# Designing a minibinder against UPF0125 protein bn96_0230

The target is the bacterial UPF0125 protein bn96_0230, or possibly one domain of it.

Target sequence: MKVGVVFANRTRHAWLTVDVPEGSTVQQVVETSGIMKQFPEINLEQHKTGIFGKAVKLDAVVEEGDRVEIYRALTADPKKVPRKAAAGKDAAAPAKDTAPKA

Starting binder sequence: GKNAEIEEKIDKIVDKIEEVLEDDDSDIEDLEDPDAELAAFIGLNLVRKKGIKPKDIKKKLRKIFKKVPNPTSVGELFSLLYDFLKKQ

Here is the predicted structure of the unmutated complex.
């Protein structure tokens, strides 16, 4: 199925279309699209994702014709999250969101 | 269903793009809505790279909004705008 992936910052943006298997998740779509290679700063622990303006979890299933939107990184962490990323690639973050969501 | 709210977001996004074009230090994050921020960044890049005026972006978005009376987000409207602009 064909799904869109979009990210933008002050100087660049990309709108990609990717073919993914039915039942693919938001995370799989983002990873398969190659957008994280174009924008190495994307970190799915810090950049929330959505579909047509509605925030979604990384494990949400995507449907044909959806557009996955990657929002800017969260900088308003109550505990100022230290970002490292020198090599650009971290070990698997502890990823599970412990934060509730609405 | 908040058509008036989305129309207001269009205006805010375009105004923010104009502010950034005049002062590169302006903070797009003041929009407070991640969907609106993404749209503003895309719009800014379109203005800078394609030479499209912010007021033309606003006019086109309002026309698209009338065709899709209950859009779920500004991002949906920008998607339609992007497809239109690819014809240029």
């Amino acid at each position: 199925m064909k799904v869109g992936v979009v990210f933008a910052n002050r100087t660049r943006h990309a709108w990609l279309t990717v073919d993914v298997p039915e039942g693919s998740t938001v995370q799989q779509v983002v990873e398969t699209s190659g957008i994280m290679k174009q924008f190495p700063e994307i970190n799915l622990e810090q950049h929330k994702t959505g579909i047509f303006g509605k925030a979604v979890k990384l494990d949400a299933v995507v449907e044909e014709g959806d557009r996955v939107e990657i929002y800017r990184a969260l900088t308003a962490d109550p505990k100022k999250v230290p970002r490292k990323a020198a090599a650009g690639k971290d070990a698997a973050a502890p990823a599970k969101d412990t934060a509730p969501k609405a | 269903g908040k058509n008036a709210e989305i129309e207001e977001k269009i205006d805010k996004i375009v105004d923010k793009i104009e502010e950034v074009l005049e002062d590169d230090d302006s903070d797009i994050e003041d929009l407070e809505d991640p969907d609106a921020e993404l749209a503003a960044f895309i719009g800014l890049n379109l203005v800078r790279k394609k030479g499209i005026k912010p007021k033309d972006i606003k006019k086109k978005l309002r026309k698209i909004f009338k065709k899709v009376p209950n859009p779920t987000s500004v991002g949906e409207l920008f998607s339609l705008l992007y497809d239109f602009l690819k014809k240029q």

All structures and changes in binding described here are computed predictions, not measurements.

Step 1. Problem: Does L38→F, in the binder's second helix, leave it binding better or worse than the starting design? Solution: Worse, by prediction. L38 rests against target F7, A8, E69 and Y71. Phenylalanine still meets E69 and Y71 and picks up V6, but loses F7 and A8. Both side chains are hydrophobic, so shape is the likely issue: a rigid ring may fit here less well than a smaller, branched leucine.

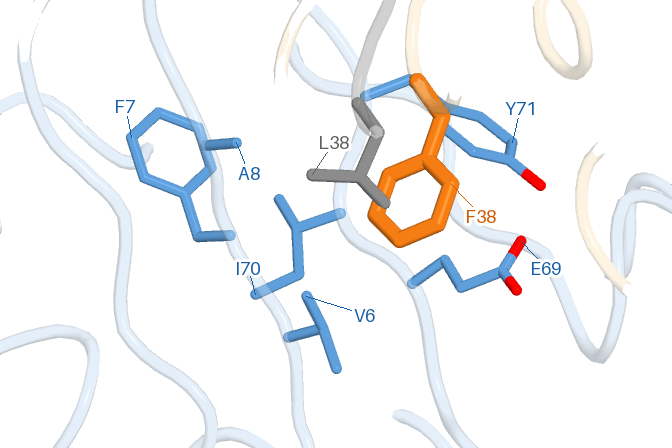
Binder L38→F near target V6, F7, A8, E69 and Y71, with the old side chain gray, the new one orange and target residues blue. Throughout, dashed lines are the polar contacts of just the one model drawn; the discussion ignores those that don't recur across predictions.

Step 2. Problem: If S79→H is made in the binder's fourth helix, does binding suffer? Solution: No, it is predicted to hold steady. Serine hydrogen-bonds to target R67, whereas histidine lies against target W15. Meanwhile, binder Y82 loses W15 and binder S73 loses its hydrogen bond to the backbone of target F52. Gains and losses seem to cancel, and the starting design remains the running best.

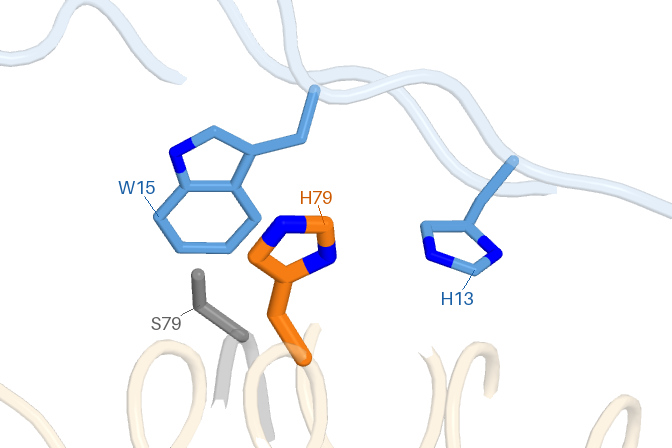
Binder S79→H beside target H13 and W15, with the old binder laid onto the new pose.

Step 3. Problem: Is binding worse or better with S79→L? Solution: Better, in the model. Leucine gives up the hydrogen bond to target R67 but nestles among target V6, W15 and R67 itself. These strand residues offer a largely nonpolar surface, counting arginine's hydrocarbon stem, and leucine probably covers it better than serine or the more polar histidine. Nearby, binder L38 trades target A8 for V6, and binder I42 reaches target H13. L79 is carried forward.

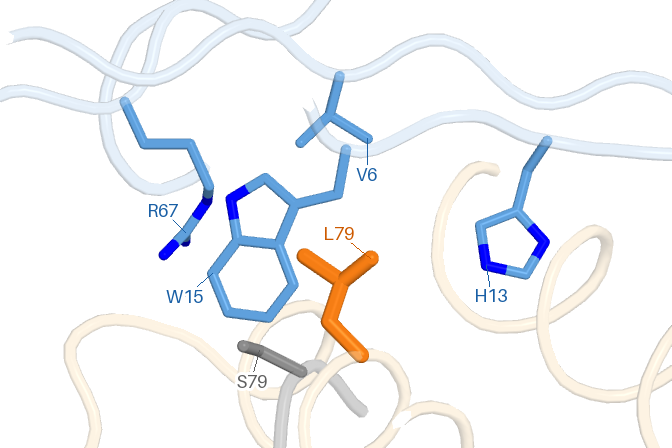
Binder S79→L among target V6, H13, W15 and R67, with the old binder laid onto the new pose.

Step 4. Problem: Do D15→W, E37→Q and E76→D together hurt the binder's binding? Solution: Yes, they are expected to hurt. Binder position 15, in the first helix, has no lasting target contact either way. Binder E37, in the second helix, lies along target R72 and forms a salt bridge with it, while neutral glutamine only grazes it. In the fourth helix, D76 keeps glutamate's contacts with target R67, but binder T72 loses its hydrogen bond to that arginine. The missing salt bridge is a suspect, though this step cannot divide the blame.

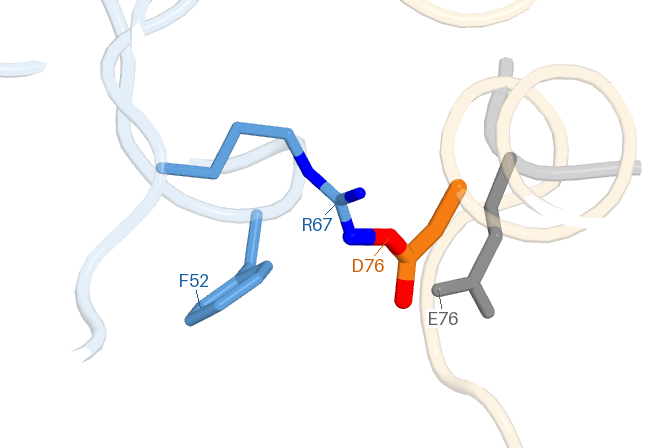
Binder E76→D beside target F52 and R67.

Step 5. Problem: Does E76→D alone leave binding better or worse than the running best? Solution: Worse, according to the prediction. Aspartate keeps the salt bridge to target R67, but here it no longer lies against that side chain, and its charge sits near the equally negative target E69. Binder T72 and S73 both lose hydrogen bonds to R67, and binder L80 loses target W15. Glutamate's extra carbon appears to matter as well as its charge. This substitution could therefore account for at least part of the previous loss.

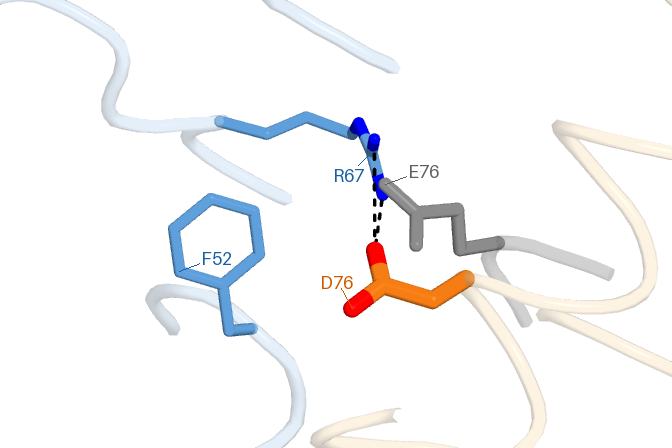
Binder E76→D, made on its own, beside target F52 and R67.

Step 6. Problem: If D30→G is made in the loop before the binder's second helix, does binding suffer? Solution: No, predicted binding actually improves. Aspartate has no stable target contact, and glycine merely brushes target R72, so direct contacts explain little. Elsewhere, binder D27 gains a salt bridge with target R10, although binder R48 also comes near that positive charge. Glycine's flexibility may let the loop settle more favorably. G30 joins the running best.

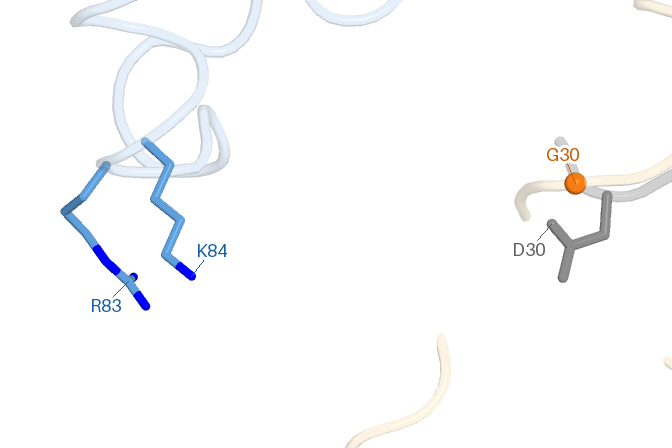
Binder D30→G with target R83 and K84.

Step 7. Problem: Is binding worse or better with S73→D, in the loop before the binder's fourth helix? Solution: Much worse, in the model. Serine hydrogen-bonds to target R67. Aspartate looks richer in contacts, forming a salt bridge with R67, touching target F52 and hydrogen-bonding to the backbone of target G53. However, it sits near the negative target E69, while binder E76 loses its salt bridge to R67 and binder T72 its hydrogen bond. The new acid plausibly competes for an arginine that is already well partnered.

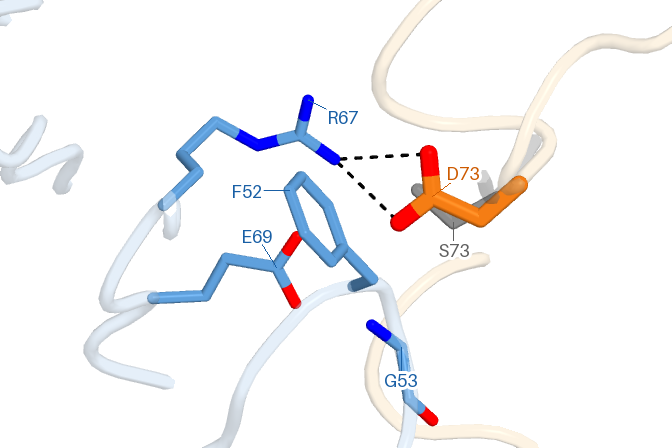
Binder S73→D among target F52, G53, R67 and E69.

Step 8. Problem: Does E37→A hurt the binder's binding? Solution: Yes, the prediction is far worse. Glutamate forms a salt bridge with target R72, which alanine cannot do. The variant has no reliable modelled placement on the target, so its new contacts are unknown. Together with the glutamine in step 4, this suggests that the negative charge helps hold the second helix in place.

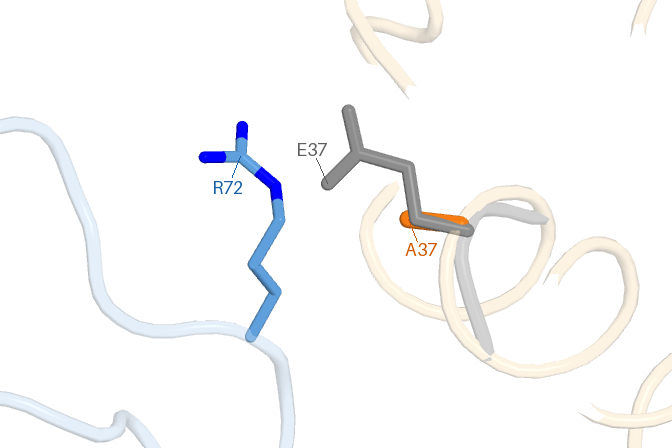
Binder E37→A beside target R72, with the variant laid onto the earlier design's pose.

Step 9. Problem: Does D35→S, in the binder's second helix, leave binding better or worse than the running best? Solution: Far worse, as computed. Aspartate touches target G53 and lies near target E69, an apparent repulsion. Serine keeps the G53 contact and removes the charge, so local contacts do not explain the drop. Farther away, binder T72 and S73 lose their hydrogen bonds to target R67, and binder L38 shifts from target V6 to F7 and A8. Aspartate may help set how the binder sits.

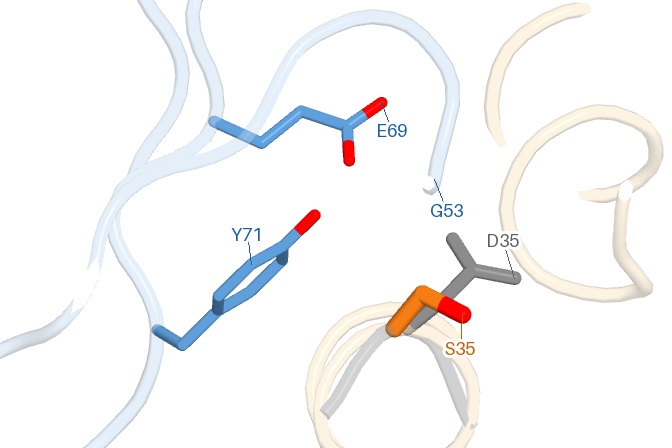
Binder D35→S near target G53, E69 and Y71.

Step 10. Problem: If E76→R is made in the binder, does binding suffer? Solution: Yes, it is predicted to suffer badly. Glutamate's packing and salt bridge with target R67 both disappear, and arginine makes only glancing contact with target F52. Binder T72 also lets go of F52 and R67. Reversing the charge presumably turns attraction into repulsion. With the aspartate result, this suggests that the position needs both negative charge and sufficient reach.

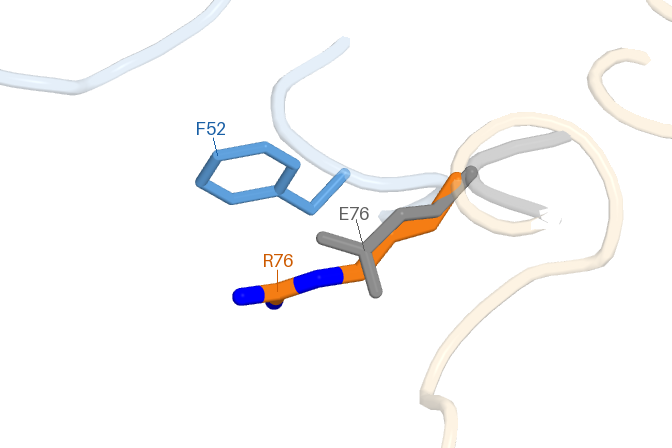
Binder E76→R beside target F52, with the old binder laid onto the new pose.

Step 11. Problem: Is binding worse or better with P34→E, T72→R and Y82→S together? Solution: Better, by prediction. In the binder's second helix, E34 keeps proline's contact with target Y71 and adds a salt bridge to target K48. In the loop, binder R72 stays against target F52 but gives up threonine's hydrogen bond to target R67. In the fourth helix, S82 hydrogen-bonds to target H13, where tyrosine simply leaned on it. Binder N45 also gains a hydrogen bond to the backbone of target T11. The new polar pairings may help, but no substitution can be credited alone. All three are carried forward.

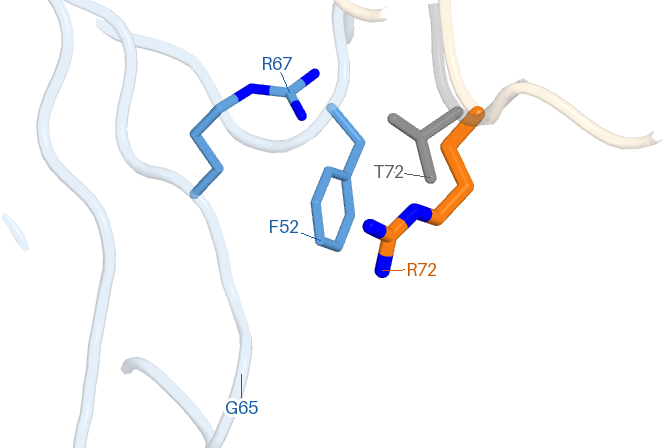
Binder T72→R near target F52, G65 and R67.

Step 12. Problem: Does D25→E hurt the binder's binding? Solution: No, modelled binding is essentially unchanged. Neither acid at this binder loop position holds a steady contact with the target, so the extra length probably has nothing to act on. The running best keeps D25.

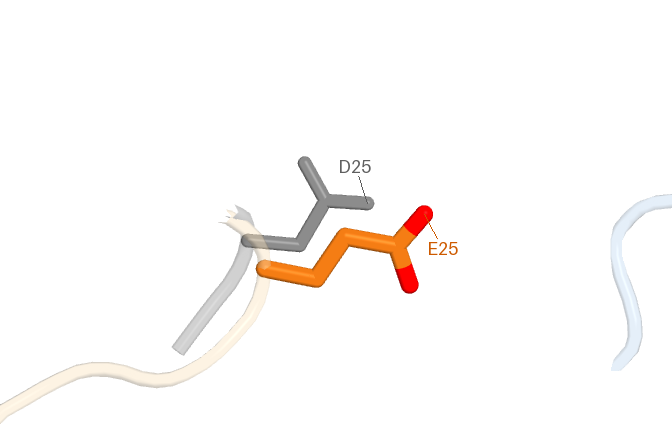
Binder D25→E, with the old binder laid onto the new pose and no target residue close enough to draw.

Step 13. Problem: Does E8→A leave the binder binding better or worse than the running best? Solution: Neither; predicted binding looks about equal. This position in the binder's first helix does not engage the target as glutamate or alanine, which likely explains why its charge matters so little. E8 stays.

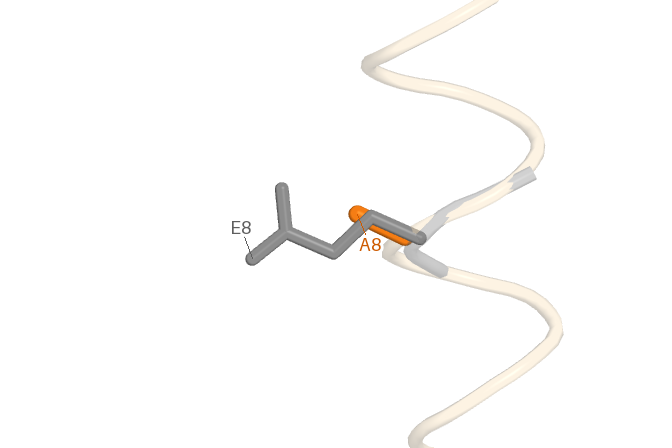
Binder E8→A, with no target residue close enough to draw.

Step 14. Problem: If D35→S is made on the present running best, does binding suffer? Solution: Yes, it is expected to suffer, though less sharply than in step 9. Serine again keeps target G53 and removes the like charge near target E69. This time binder E76 loses both its packing and its salt bridge with target R67, and binder E37 no longer lies along target R72. In both backgrounds the binder's hold on R67 loosens, which points to an indirect role for D35.

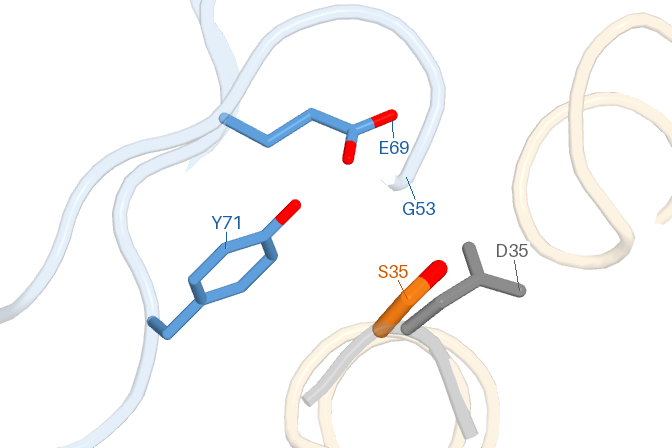
Binder D35→S near target G53, E69 and Y71.

Step 15. Problem: Is binding worse or better with D25→E, D35→S and K63→R together? Solution: Worse, in the model. Binder positions 25 and 63, the latter in the third helix, have no lasting target contacts before or after. S35 still touches target G53, and binder E76 again loses target R67. Since D25→E alone is neutral and D35→S alone is harmful, serine is the likeliest cause, although K63→R is untested by itself.

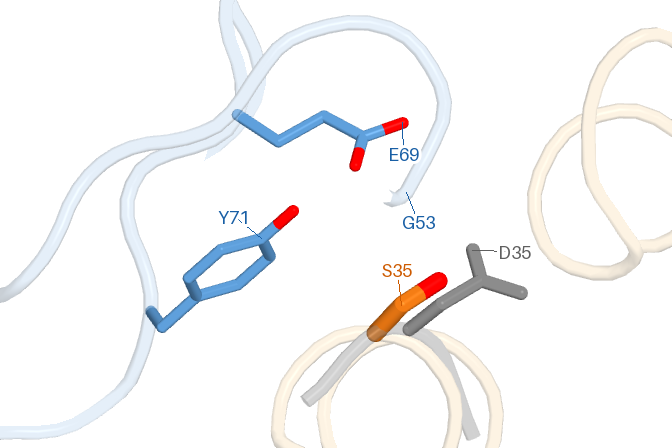
Binder D35→S near target G53, E69 and Y71, with the old binder laid onto the new pose.

Step 16. Problem: Do E37→N, N45→V and L46→M, all in the binder's second helix, hurt binding? Solution: Yes, they are predicted to hurt. N37 touches target R72 but cannot form a salt bridge. Binder N45 hydrogen-bonds to target H13 and to the backbone of target N9, T11 and R12; valine stays against T11 and R12 but loses those bonds. Binder L46 only skims H13, and methionine makes no steady contact. The salt bridges from binder D27 to target R10 and from binder E34 to target K48 also vanish. Lost polar contacts are a plausible cause, but the substitutions cannot be separated.

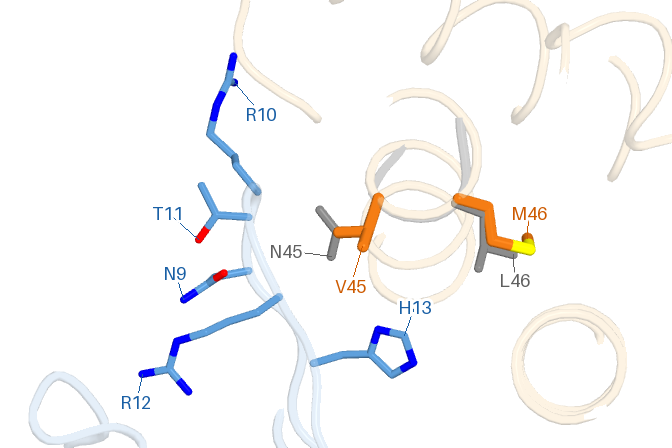
Binder N45→V and L46→M beside target N9, R10, T11, R12 and H13, with the old binder laid onto the new pose.

The best design overall comes from step 11 and carries D30→G, P34→E, T72→R, S79→L and Y82→S. It is predicted to bind far better than the start, with a confidently modelled interface.

Final binder sequence: GKNAEIEEKIDKIVDKIEEVLEDDDSDIEGLEDEDAELAAFIGLNLVRKKGIKPKDIKKKLRKIFKKVPNPRSVGELFLLLSDFLKKQ

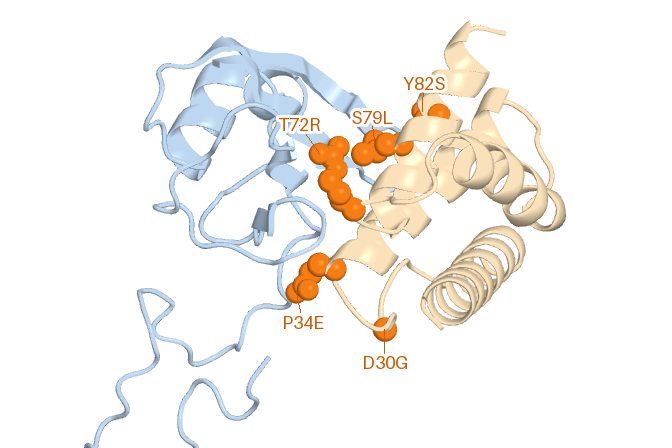
The whole final complex, with the target pale blue, the binder pale orange and side chains that differ from the start as orange spheres.

So what does this target want? The predictions favor a binder whose second and fourth helices cover its strands with aliphatic side chains: leucine at binder position 79 against target V6, W15 and R67, and leucine rather than phenylalanine at 38. Around these, they favor glutamate at 37 for target R72, glutamate at 76 for target R67, and a small, neutral serine at 73. They also favor aspartate at 35, despite its negative neighbor, and glycine at loop position 30.

At the target loop from N9 to R12, the modelled interface relies on hydrogen bonds from binder N45 and packing from binder F41, though neither is tested alone. Binder E34, R72 and S82 are favored as a group. The predictions argue against removing the charge at binder position 37, shortening or reversing the acid at 76, adding a rival acid at 73, or putting serine at 35 to relieve an apparent repulsion.